Tuning a minibinder against ATP synthase subunit s

The target is mitochondrial ATP synthase subunit s from Oppiidae, possibly a single domain of it: MCSISETLIARLILTIHFTHSYLSSHYLRPDASRIETVGAERAAAEWLLKNGASVKWTQSNQWIKDYNTLALEDGKHSIKEIDATDSSITHIGFDHLKGLQSLDTFVIKSNGYIEDKALEMLGICSQSLKHLEIISCIGVTDKGVLSLTQLKNLKYLKLFDLPSVSDREKCLNHLKSGLNCDIDWKEVKPRK

The starting design is a 63-residue minibinder: PSEEEEAKEILRPVLKYLKRMRPIFRARLARALRNGGSRRNIDMLIYGLEIIREDMEEIEKIL

The predicted pose of the binder on its target:
């Protein structure tokens, strides 16, 4: 190894440590102390809003889109709907779903960061989840789609624009055999 | 293999990792700026992007 490489390697290790620690500590995993302080529903809402998702409470028709607006909320609330369109959520944060009592609807659209593991982890909320949409998520493959058969209480499943799925028809047939819900998976139209 | 070629074999996976991290940090910064993220969080994202860029430039000079 040349002399430049020793100094550079040390620097690279610090960069990897910073980026990994940042993602782990600030946006991704549940914070047990925070959950104890504000409750699992509020802690999950904070995680979602920090990552660009929006939430809707069971008692409201209003979307909460701004993290600073959430700070003004009082009282206990339960998340009914998550709109994760253009969000940065990853599977590492999906342990937050364990604390949700009333999650009915989850939309993940235009997310370049989730992969099959995230879809596998949706089983965490299988008892309550009725409506799921996964749209334009390049990290999702056939394996992730097939894992959705575990969501036995779904009433509606929308899949669209999943370029990393290789055999859509096979996946669709498996979903139909494993789920009793309306499945909407139209073919992708050509882009510009 | 030479010491130079051995160093390159170490650096290639690191470059791949940094190339993957850069768009993640960019997207999170853009969202934080749009949605009024905390100043501390924005600063950490900016710092992360800077060190990713600097390290990628150094690796690419060697490879």
């Amino acid at each position: 190894m040349c002399s430049i490489s020793e100094t550079l390697i040390a620097r690279l290790i610090l960069t990897i440590h910073f980026t990994h620690s940042y993602l782990s500590s600030h946006y991704l995993r549940p914070d047990a102390s925070r959950i104890e302080t504000v409750g699992a529903e509020r802690a999950a809402a904070e995680w979602l809003l920090k990552n660009g998702a929006s939430v809707k409470w069971t008692q409201s028709n209003q979307w909460i889109k701004d993290y600073n607006t959430l700070a003004l909320e009082d009282g206990k609330h339960s998340i009914k709907e998550i709109d994760a369109t253009d969000s940065s959520i990853t599977h590492i944060g999906f342990d937050h779903l364990k604390g949700l009592q009333s999650l009915d609807t989850f939309v993940i659209k235009s997310n370049g960061y989730i992969e099959d593991k995230a879809l596998e982890m949706l089983g965490i909320c299988s008892q309550s989840l009725k409506h799921l949409e996964i749209i334009s998520c390049i990290g999702v493959t056939d394996k992730g789609v097939l894992s959705l058969t575990q969501l036995k209480n779904l009433k509606y499943l929308k899949l669209f624009d999943l370029p990393s799925v290789s055999d859509r028809e096979k996946c669709l047939n498996h979903l139909k055999s494993g789920l009793n819900c309306d499945i909407d998976w139209k073919e992708v139209k050509p882009r510009k | 293999p030479s010491e130079e070629e051995e160093a390159k074999e170490i650096l290639r996976p690191v470059l791949k990792y940094l190339k993957r991290m850069r768009p993640i940090f960019r997207a999170r910064l853009a969202r934080a700026l749009r949605n009024g993220g905390s100043r501390r969080n924005i600063d950490m994202l900016i710092y992360g992007l800077e060190i990713i860029r600097e390290d990628m430039e150094e690796i690419e000079k060697i490879l």

The binder lays two helices across the site. One stretch of the target offers the largely hydrophobic surface of Leu12, Thr15, Ile16, Phe18, Thr19, Tyr22 and Leu23, with Arg11 alongside. Another offers Asn51, Gly52, Ser88 and Tyr113. All structures and binding effects here come from computation, not experiment.

For the first mutant, F25V/R31H, the predicted binding verdict is unfavorable. The binder's Phe25 rests against the target's Thr19, Tyr22 and Leu23, while its Arg31 hydrogen bonds to the backbone of the target's Asn51 and Asp86. The mutant cannot be placed reliably. Both replacements are shorter and may fall short of their partners, but their effects cannot be separated.

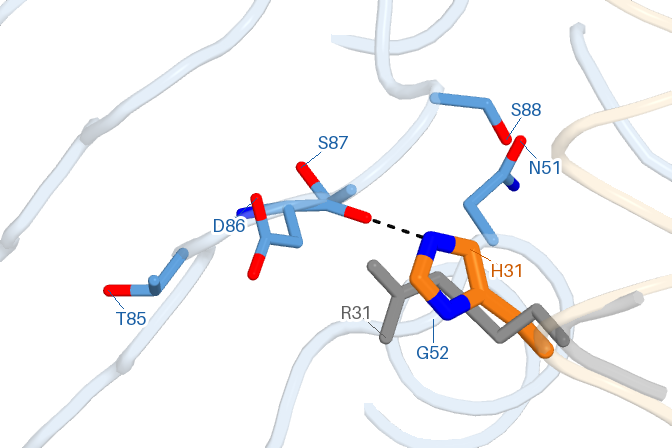
R31H near the target's Asn51, Gly52 and Asp86, with the old side chain gray, the new one orange and target residues blue. In every panel, a dashed line is a polar contact in that particular model; only those that persist from model to model count as bonds in the text.

With I10L, the computed result is parity with the best design so far. Neither side chain at this first-helix position keeps steady contact with the target, which may be why the swap matters little. The binder's Ile62 picks up the target's Ile4, but the change is not kept.

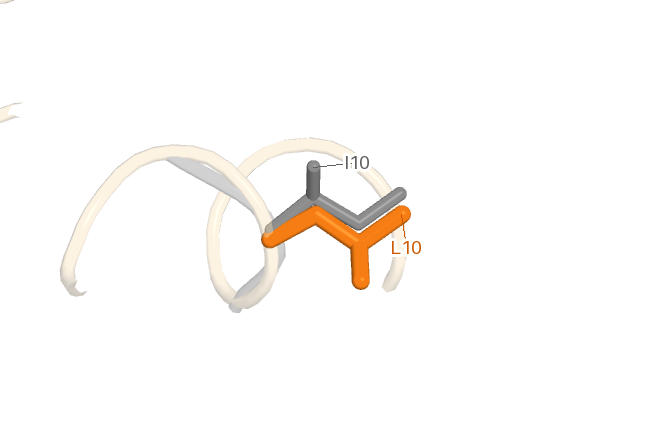
I10L, with the old binder laid onto the new pose and no target residue close enough to draw.

If you make L45Q, predicted binding goes down. Leu45, on the binder's second helix, leans on the ring of the target's Tyr22. The mutant's position is uncertain, but a polar amide is plausibly a poorer partner for that ring than leucine.

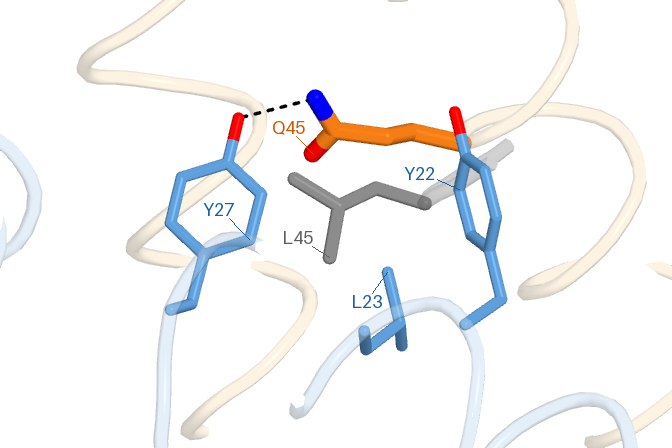
L45Q beside the target's Tyr22, Leu23 and Tyr27.

R40K/Y47R against the best design so far: the modelled advantage stays with the existing design. The binder's Arg40 has no lasting target contact, whereas its Tyr47 meets the target's Phe18. Trading that aromatic partner for a charge is the likelier culprit, though the changes come together and yield no dependable binding arrangement.

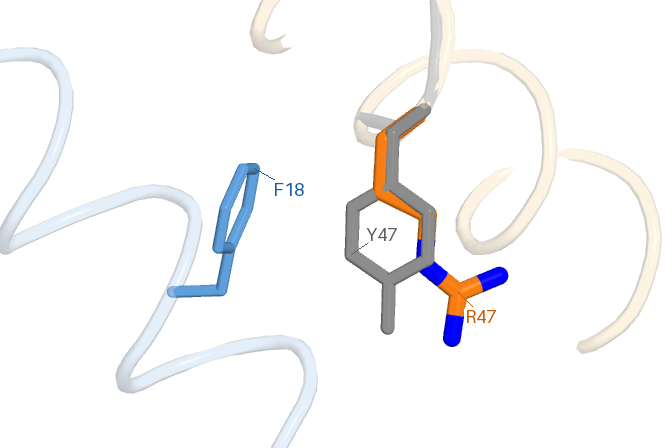
Y47R near the target's Phe18, with the mutant laid onto the earlier design's pose.

In the L18N mutant, the binder's predicted hold is weaker, and its placement is unclear. Leu18, on the first helix, only grazes the target's Thr15, so contacts explain little. Asparagine is polar and a poor helix former, and may unsettle the binder itself.

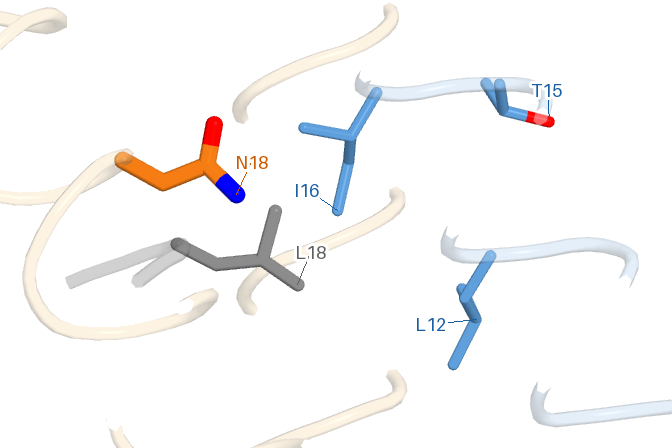
L18N near the target's Leu12, Thr15 and Ile16.

M21F reduces predicted binding. The binder's Met21 just brushes the target's Thr19 and Leu23. A rigid ring may not fit where flexible methionine does, although the model is too uncertain to show a clash.

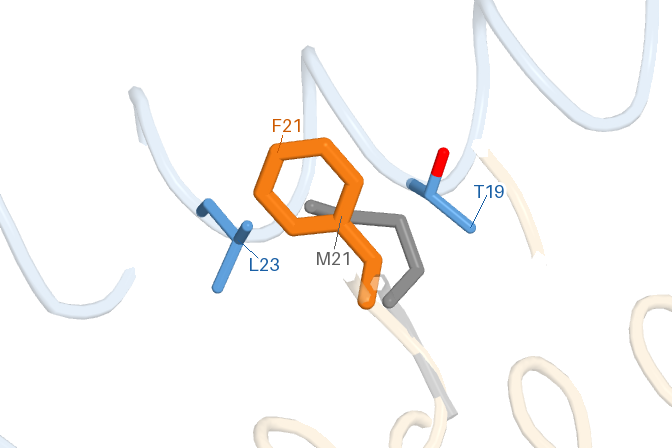
M21F by the target's Thr19 and Leu23, with the mutant laid onto the earlier design's pose.

Looking at F25R/I59L, the computed verdict is unfavorable, with no trustworthy placement. Arginine would bring a charge to the target's Thr19, Tyr22 and Leu23, while the milder change alters the second helix's contact with the target's Leu12. Both mutants lacking Phe25 fare worse, suggesting that the ring matters, but each carries another change.

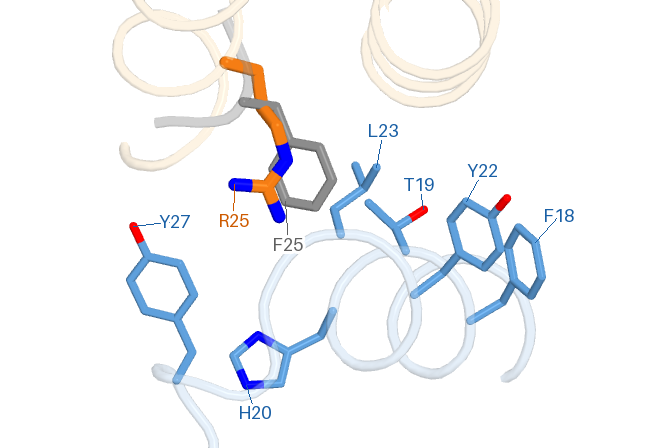
F25R among the target's Thr19, Tyr22 and Leu23.

For N41D/I62F, the prediction is a gain over the best design so far. On the second helix, Asp41 keeps asparagine's hydrogen bond to the target's Tyr22 but drops its contacts with Tyr27 in this model. Near the binder's tail, Ile62 only skims the target's Leu8, whereas the larger Phe62 reaches Cys2, Ser3 and Ile4. That added coverage could help, as could a negative charge near the target's Lys50. Both changes are carried forward.

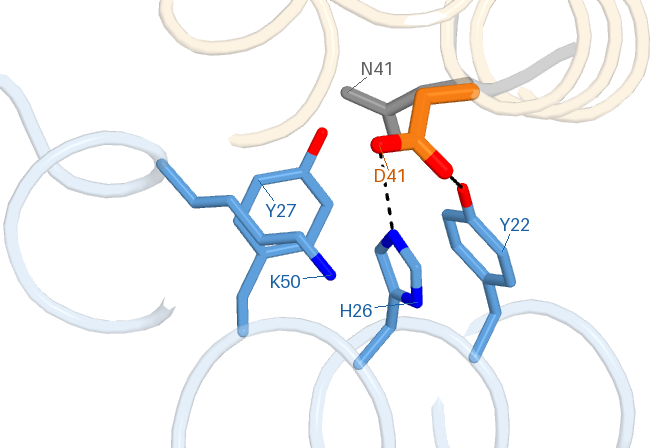
N41D beside the target's Tyr22, Tyr27 and Lys50.

Make D41H in this new design, and expected binding falls. The model no longer settles on a clear arrangement. Histidine is bulkier than aspartate and lacks its negative charge, so it may be less suited to hydrogen bonding with the target's Tyr22 here.

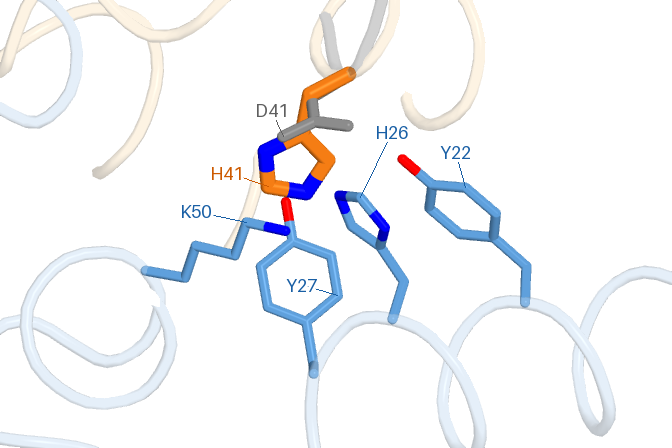
D41H near the target's Tyr22, Tyr27 and Lys50, with the mutant laid onto the earlier design's pose.

E4F against the best design so far is a predicted tie. Near the start of the binder, Glu4 scarcely reaches the target's Cys2, and phenylalanine finds no steady partner. The binder's Ile10 and Phe62 slip away from the target's Ile4 and Cys2, respectively, at little apparent cost. Glu4 stays.

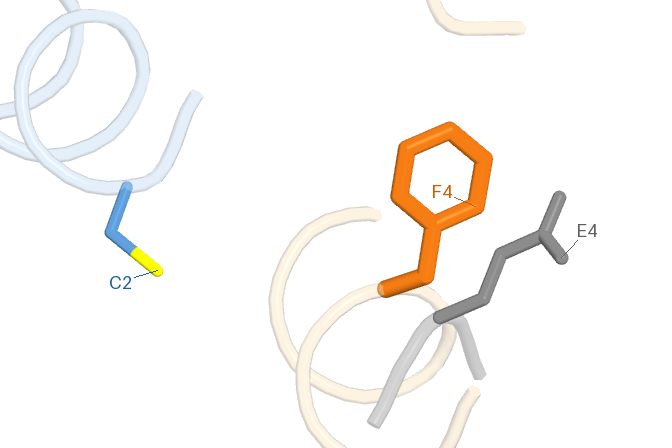
E4F near the target's Cys2.

In the N35R mutant, the modelled hold on the target is much stronger. Asn35, on the first helix, makes only glancing contact with the target's Lys65, Asp66 and Tyr67. Arginine hydrogen bonds to the target's Ser54 and the backbone of Gly52, Ala53 and Lys65, while its own backbone pairs with that of Tyr67. Its reach and multiple hydrogen bond donors probably suit this polar surface. Elsewhere, the binder's Phe62 gains the target's Leu8, and its Arg28 leaves Leu23. Arg35 is kept.

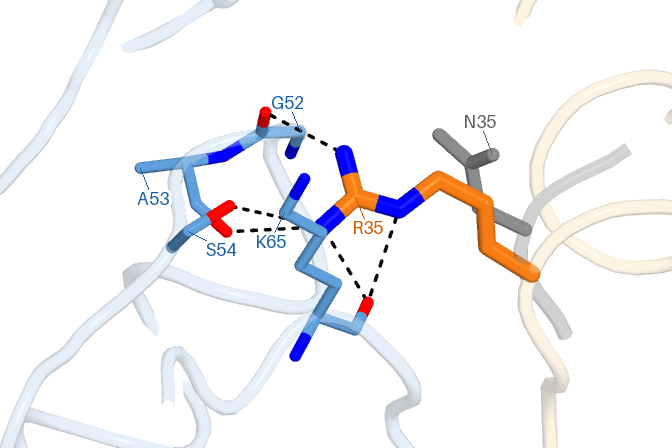
N35R with the target's Gly52, Ala53, Ser54 and Lys65.

D41F sharply reduces predicted binding. In the best design so far, Asp41 hydrogen bonds to the target's Tyr22 and forms a salt bridge with Lys50. Phenylalanine lies against Tyr22, His26 and Lys50, but can hydrogen bond only through its backbone and loses the salt bridge. Together with the histidine result, this suggests a spot for a small polar side chain.

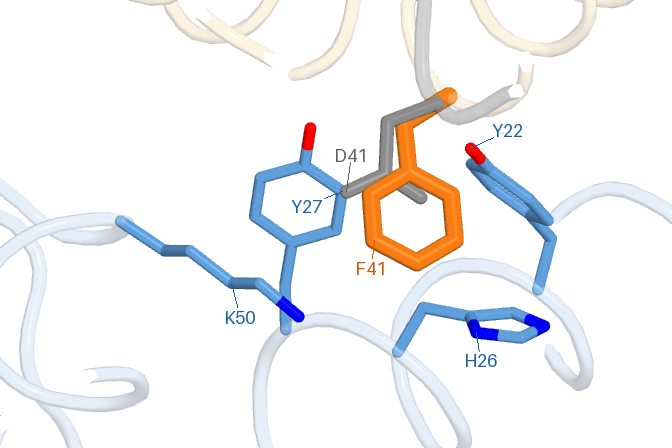
D41F among the target's Tyr22, His26 and Lys50.

For M21L/R28M, the computed verdict is strongly unfavorable. On the first helix, Leu21 makes firmer contact with the target's Thr19 than methionine does. Met28 keeps arginine's contact with the target's Tyr27 and adds Leu23, but gives up the hydrogen bond to Asn51. That loss may matter, though neither change is isolated, and the binder's Tyr17, Ile24 and Phe62 also shed contacts.

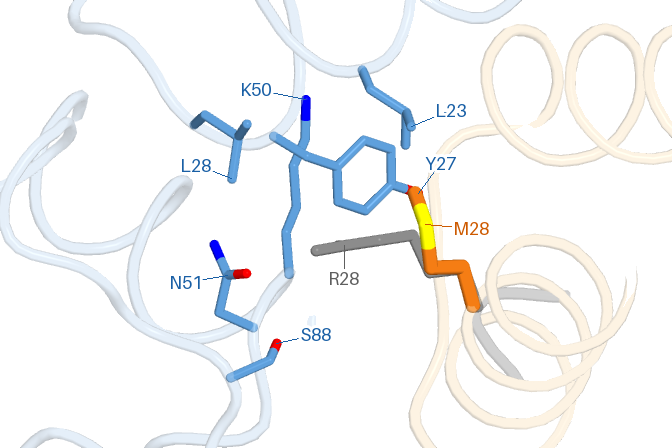
R28M near the target's Leu23, Tyr27 and Asn51.

With R28H, the predicted result is a large gain over the best design so far. Histidine preserves both the contact with the target's Tyr27 and the hydrogen bond to Asn51, and also nestles against Asn51. A compact polar ring may simply fit better than a long charged chain. The interface shifts too: the binder's Arg20 engages the target's Tyr113 and its Met21 settles onto Thr19, while its Phe25 leaves Tyr22 and its Arg35 leaves Gly52. His28 is carried forward.

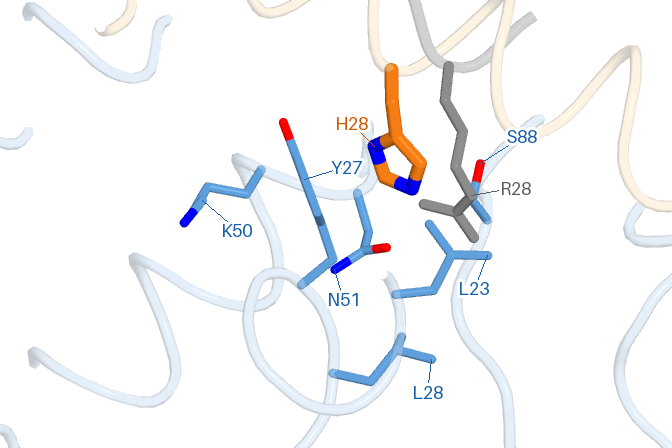
R28H near the target's Tyr27 and Asn51.

If you make R40M/D55P, modelled binding drops steeply. The binder's Arg40 only grazes the target's Tyr22, and methionine makes no steady contact. Asp55, however, forms a salt bridge with the target's Arg11, hydrogen bonds to Thr15 and touches Leu12. Proline retains only Leu12 and may distort the second helix, making it the likelier cause. The binder's Glu54 and Glu58 take over pairing with Arg11 without rescuing the mutant.

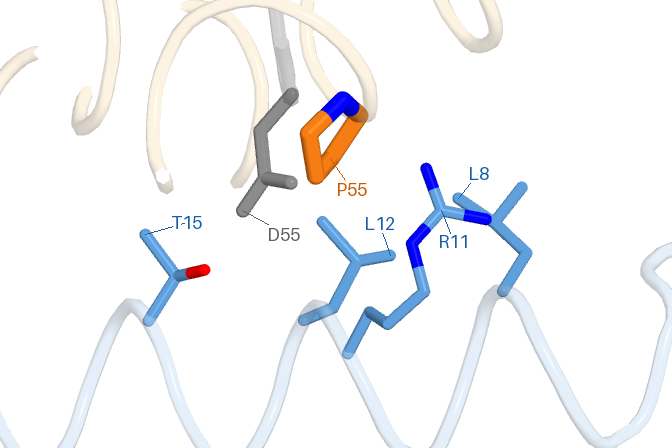
D55P by the target's Arg11, Leu12 and Thr15.

The best design overall carries R28H/N35R/N41D/I62F and is predicted to bind far better than the start, with a confidently modelled interface: PSEEEEAKEILRPVLKYLKRMRPIFRAHLARALRRGGSRRDIDMLIYGLEIIREDMEEIEKFL

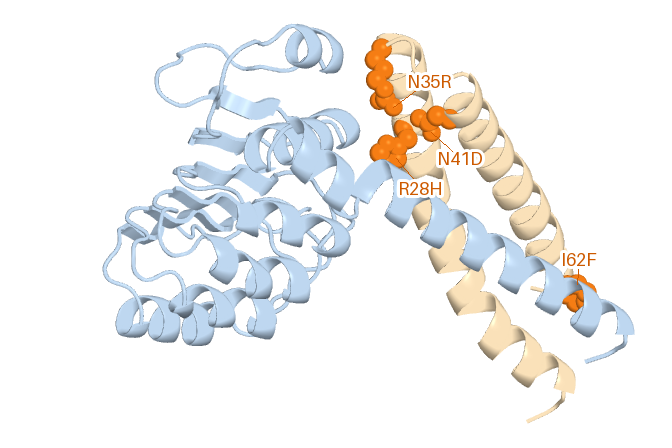
The final complex, with the target pale blue, the binder pale orange and side chains that differ from the start as orange spheres.

The predictions favor a hydrophobic center with polar partners around it. In the center, the binder's Met21, Phe25, Leu45 and Tyr47 cover the target's Phe18, Thr19, Tyr22 and Leu23. At one end, the binder's Phe62 covers Ile4 and Leu8, though its benefit is seen only together with Asp41.

The clearest computed gains come from a compact polar ring at binder position 28, facing the target's Tyr27 and Asn51, and a long hydrogen bond donor at 35. Arg35's partners vary between models, ending up as Tyr27, Lys50, Tyr67 and Asn68, so its exact bonds are uncertain. The models also favor a small polar residue at 41 for the target's Tyr22 and Tyr27. With less direct evidence, they support keeping Arg31 for the target's Asn51 backbone and Asp55 for its Arg11 and Thr15.

They disfavor rings at binder positions 21 and 41, polar replacements for Leu18 and Leu45, and probably charges at 25 or 47 and proline within the second helix.